Mutating a nanobody against an ArnR1-like winged helix-turn-helix protein

The target was an ArnR1-like winged helix-turn-helix domain-containing protein from a Thermoproteota archaeon.

Target sequence: MLLESHIRMLREVAEAGEKGIPASELIPKREYRDFVLKYLVRKGYIRVRKQGAGGRVYITSKGLKLVKSKERAKEQA

Starting nanobody, numbered sequentially: DVQLVESGGGSVQAGGSLRLSCAASGRTFSIFFMAWFRQAPGKEREFVVAIFLVDGDTSYADSVKGRFTISVDNAKDTVYLQMNSLKPEDTAVYYCAALILRPGSRKWDLYWGLGTQVTVSS

All structures and binding changes came from computational modelling rather than measurement.

Predicted affinity following A50F/W108F turned out far lower, with no reliable pose. In CDR2, Ala50 had grazed the target's Phe35, leaving perhaps too little room for a ring. In CDR3, Trp108 had packed against the target's Arg8, Met9 and Leu26, with a main-chain hydrogen bond to Leu26. Neither mutation could be blamed individually, and the starting sequence remained the working design.

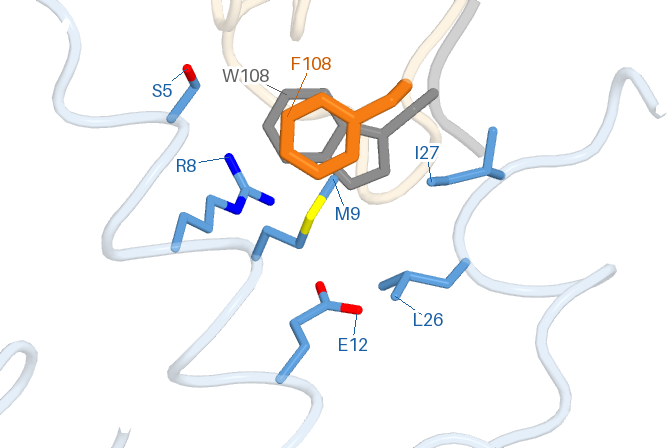
W108F near target Arg8, Met9 and Leu26, with the old side chain gray, the new one orange and target residues blue. Only one of the repeated predictions is pictured each time, with dashes for its possible hydrogen bonds; some don't hold up in repeat predictions, and the text doesn't count them.

F33T/V54N seemed, in the model, to diminish affinity sharply. Phe33 in CDR1 had rested on the target's helical Phe35 and Val36, and Val54 in CDR2 on its Leu10. No convincing complex formed, plausibly because polar side chains suited those greasy surfaces poorly.

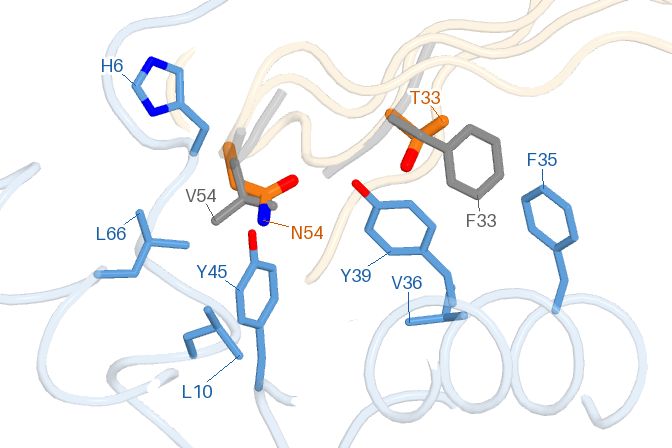
F33T/V54N overlaid on the earlier pose, near target Leu10, Phe35 and Val36.

Set against the working design, F32S/L110K was predicted to bind far more weakly. Phe32 in CDR1 had lain against the target's Met9, Val36 and Leu40, a hydrophobic patch that serine could hardly fill, while Leu110 in CDR3 had packed on target Tyr32. The mutant could not be placed with confidence.

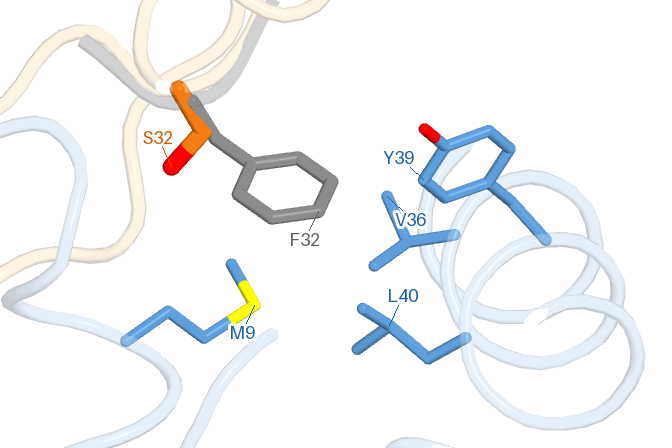
F32S overlaid on the earlier pose, near target Met9, Val36 and Leu40.

Put simply, F33L/F52S made the modelled binder stick much less tightly. Phe33 and CDR2's Phe52 had shared the target's Phe35, with Phe52 also reaching its Tyr39. Removing both rings probably dismantled an aromatic cluster, although no dependable pose was available to show it.

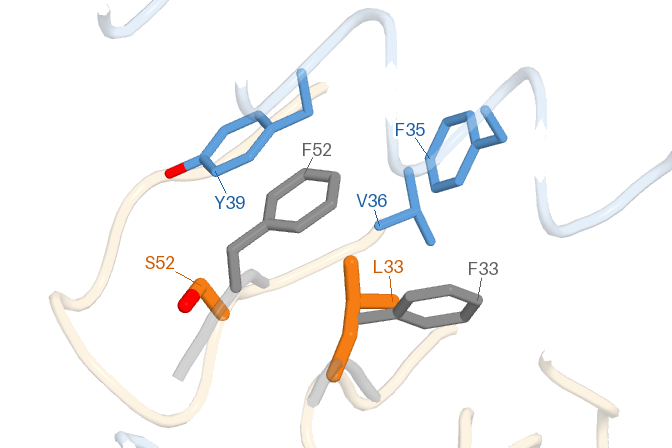
F33L/F52S overlaid on the earlier pose, near target Phe35, Val36 and Tyr39.

For L53W/D109S, computed affinity was lower than the working design's. Leu53 in CDR2 had packed on the target's Leu3 and His6; tryptophan kept only His6, adding a backbone hydrogen bond. CDR3's Ser109, like the aspartate, scarcely met target Tyr32. Elsewhere Trp108 traded its hold on target Leu26 for a hydrogen bond to Tyr32, and Asp57 came off target Tyr39, suggesting an unfavorable shift in seating.

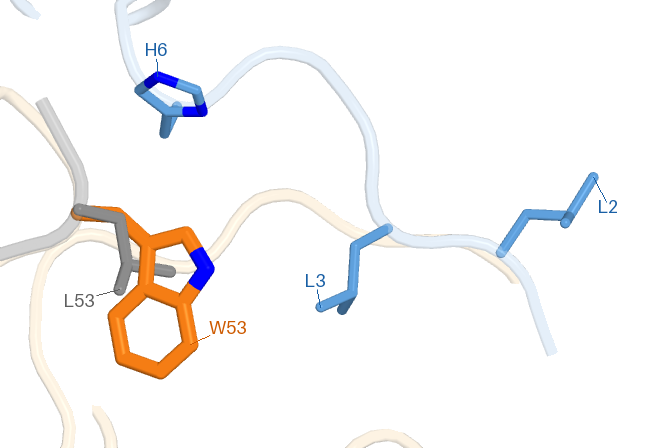
L53W near target Leu2, Leu3 and His6.

Carrying A50F/D55V, the binder was expected to attach far less firmly, and its pose was uncertain. Asp55 in CDR2 had hydrogen-bonded to the target's Tyr39 and Tyr45 and formed a salt bridge with its Lys43. Valine could do none of that, though crowding by Phe50 may also have contributed.

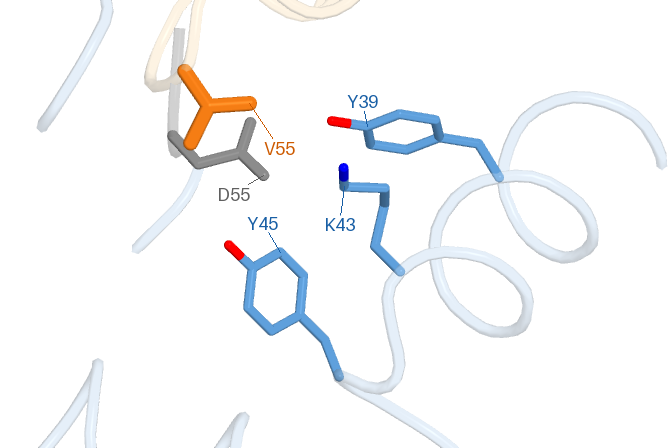
D55V near target Tyr39, Lys43 and Tyr45.

Modelled affinity after W108Q/L110A came out far lower, without a credible pose. Glutamine replaced the ring that had covered target Met9 and Leu26, and alanine shortened the side chain against target Tyr32. CDR3 presumably lost too much hydrophobic surface at once.

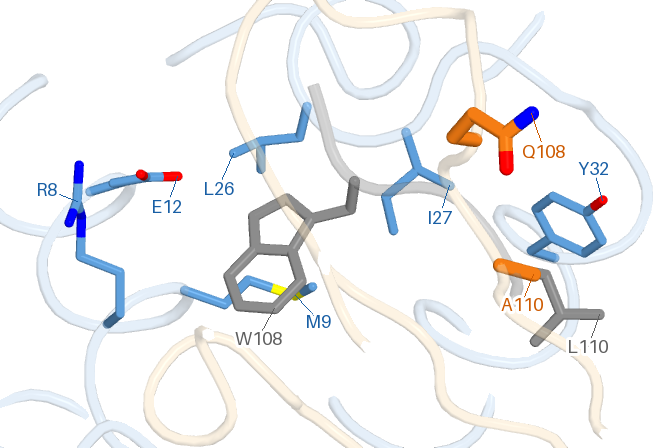
W108Q/L110A overlaid on the earlier pose, near target Arg8, Met9, Leu26 and Tyr32.

S30D/L53P appeared to reduce predicted affinity. Ser30 in CDR1 had simply packed on the target's Arg8; aspartate added a salt bridge to it and a hydrogen bond to target His6. Pro53, however, kept target Leu3 but lost His6, and Trp108 again let go of target Leu26. Those losses may have outweighed the new charge pair.

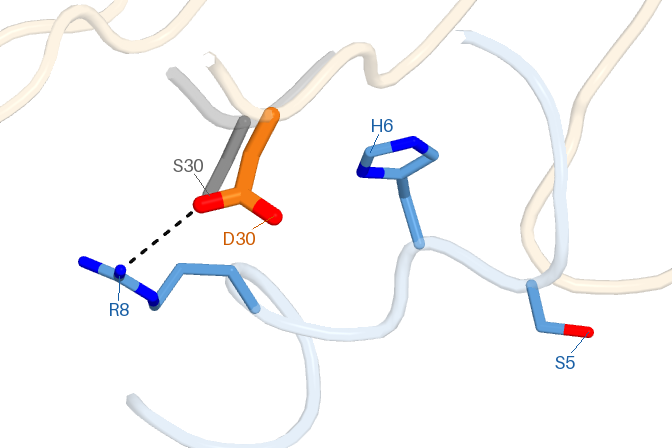
S30D near target Ser5, His6 and Arg8.

The I31V/W108H mutant was compared with the working design, and its computed binding was much inferior. Valine trimmed the CDR1 side chain that had touched target Leu2, and histidine offered a smaller, more polar ring to target Met9. Either could have weakened packing, but no trustworthy pose emerged.

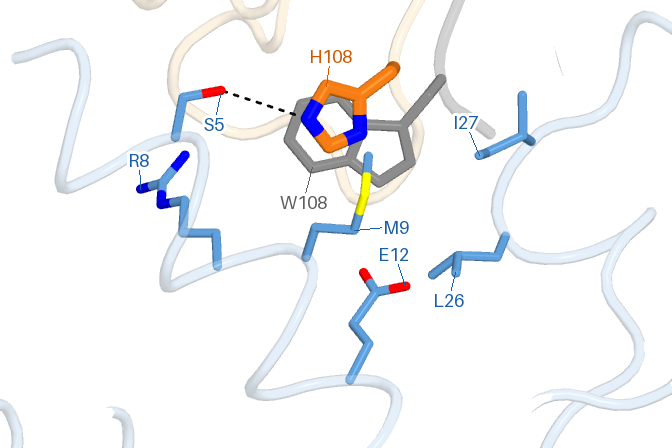
W108H near target Arg8, Met9 and Leu26.

In short, D55G/R106K greatly loosened the predicted grip, leaving no settled pose. Arg106 in CDR3 had only brushed the target's Glu25 and Leu26, and lysine preserved its charge. The likelier cause was glycine, which stripped away the carboxylate serving target Tyr39, Lys43 and Tyr45.

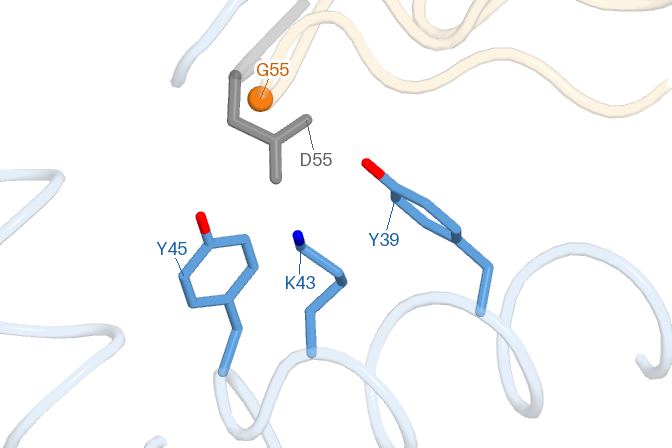
D55G near target Tyr39, Lys43 and Tyr45.

With S30T/L99V, expected affinity fell far below the working design's. Ser30 had sat against target Arg8, and CDR3's Leu99 against target Tyr32. Both mutations were conservative, though both introduced branching near the backbone. The mutant lacked a reliable pose, and the old contacts did not explain so large a drop.

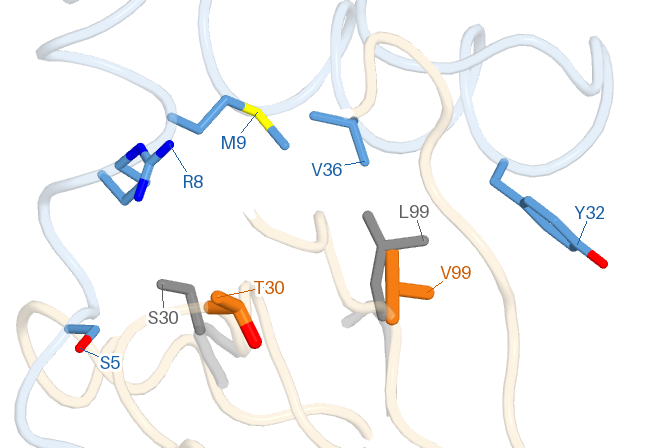
S30T/L99V overlaid on the earlier pose, near target Arg8 and Tyr32.

Bearing V54T/L99F, the binder was predicted to attach less firmly. Thr54 exchanged valine's packing on target Leu10 for hydrogen bonds to target Ser5, Tyr39 and Lys70, while Phe99 kept target Tyr32 and added Val36. Despite further gains, packing slipped between Ser30 and target Arg8, Leu53 and target His6, and Asp55 and target Tyr45. The new bonds apparently did not repay those losses.

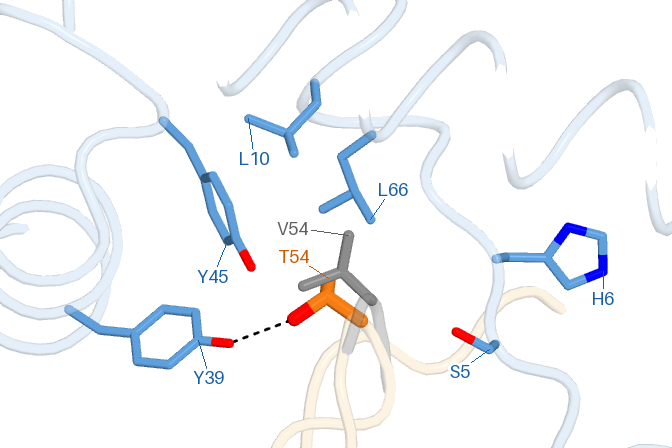
V54T near target Ser5, Leu10 and Tyr39.

Computed affinity following F32Y/D57E proved far lower, and the pose was unresolved. Tyrosine may have pushed a hydroxyl into the target's hydrophobic patch of Met9, Val36 and Leu40. Asp57 in CDR2 had packed on target Tyr39 and paired with Lys43, a geometry that the longer glutamate might have upset.

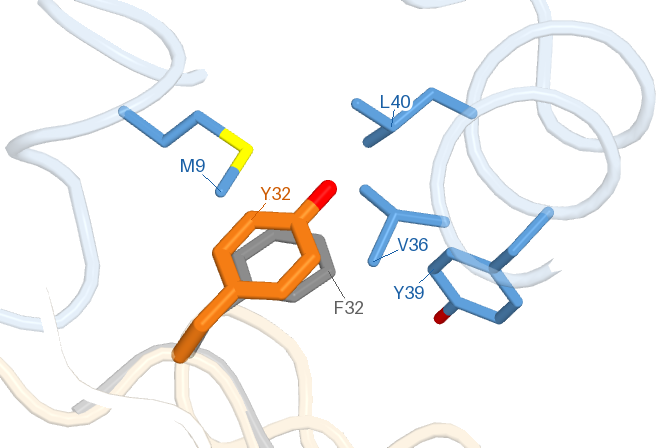
F32Y overlaid on the earlier pose, near target Met9, Val36 and Leu40.

L101G/W108F seemed to enhance affinity in the model, and became the working design. Leu101 had packed on target Arg8; now the backbones of Gly101, Arg102 and Ser105 all hydrogen-bonded to that arginine, and Arg106 formed a salt bridge with target Glu12. Phe108 retained the packing on target Met9 and the main-chain bond to Leu26. Glycine's flexibility and the smaller ring may together have let CDR3 close around Arg8. Phe108 was thus acceptable here, which cast suspicion on Phe50 in the first mutant.

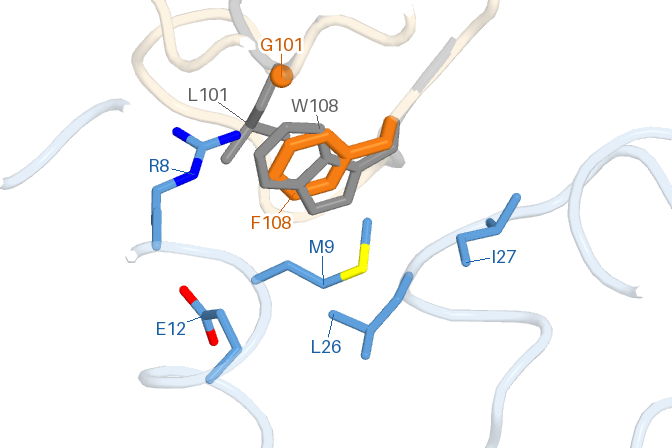
L101G/W108F near target Arg8, Met9, Glu12 and Leu26.

Against this new working design, F32A/D55Y was predicted to bind far worse, with no confident placement. Alanine withdrew the ring from target Met9, Val36 and Leu40, and tyrosine removed the charge facing target Lys43. Every substitution at either position had accompanied a large predicted loss, though always alongside another mutation.

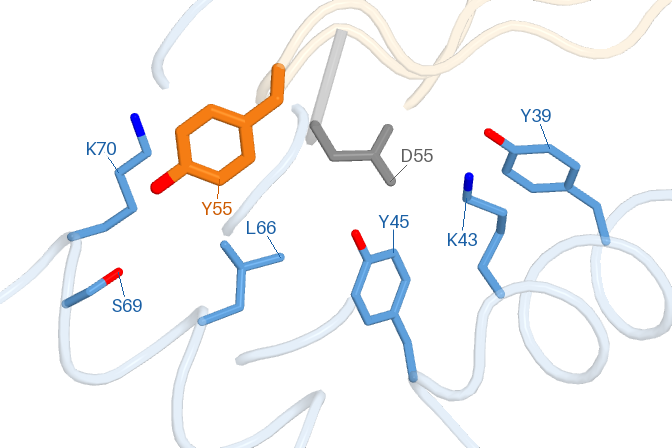
D55Y near target Tyr39, Lys43 and Tyr45.

Put simply, S30D/L53I made the modelled binder stick more tightly, and both mutations were kept. Ser30 had been hydrogen-bonding to the backbone of target Ser5. Asp30 instead bonded to the backbone of target Ile7 and Arg8, at the start of a helix, where exposed amides suit a carboxylate. Ile53 preserved the packing on target His6, while Val54 gained target Leu66 and Lys70, and Phe32 reached target Tyr39. Aspartate had fared worse alongside Pro53, so its value probably depended on that partner or on the altered CDR3.

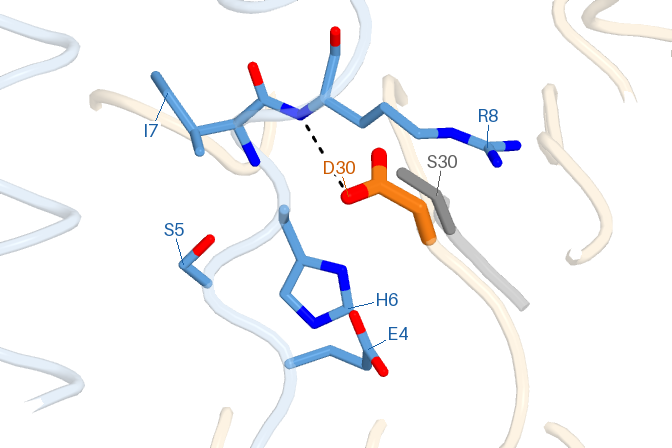
S30D near target Ser5, His6, Ile7 and Arg8.

The best design overall combined S30D/L53I/L101G/W108F. It had a confident modelled interface and was predicted to bind far better than the starting nanobody.

Final sequence: DVQLVESGGGSVQAGGSLRLSCAASGRTFDIFFMAWFRQAPGKEREFVVAIFIVDGDTSYADSVKGRFTISVDNAKDTVYLQMNSLKPEDTAVYYCAALIGRPGSRKFDLYWGLGTQVTVSS

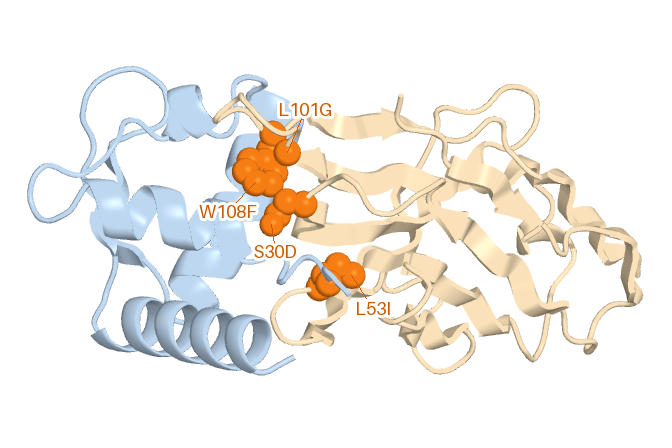
The final complex, with the target pale blue, the binder pale orange and the mutated side chains as orange spheres.

For this target, the predictions favored an aromatic core, with binder Phe32 on the target's Met9, Val36 and Leu40, and Phe33 and Phe52 around its Phe35. They favored short acidic side chains at binder positions 55 and 57, facing target Tyr39, Arg42, Lys43 and Tyr45. Around target His6 and Arg8, the preferred combination was Asp30, aliphatic Ile53 and a CDR3 with Gly101 offering backbone hydrogen bonds. A hydrophobic ring at binder position 108 suited target Met9, and leucines at 99 and 110 suited target Tyr32. With the caveat that mutations always came in pairs, the predictions argued against shrinking the core rings, removing Asp55's charge, adding bulk at 50, using tryptophan or proline at 53, and placing polar side chains at 32, 54 or 108.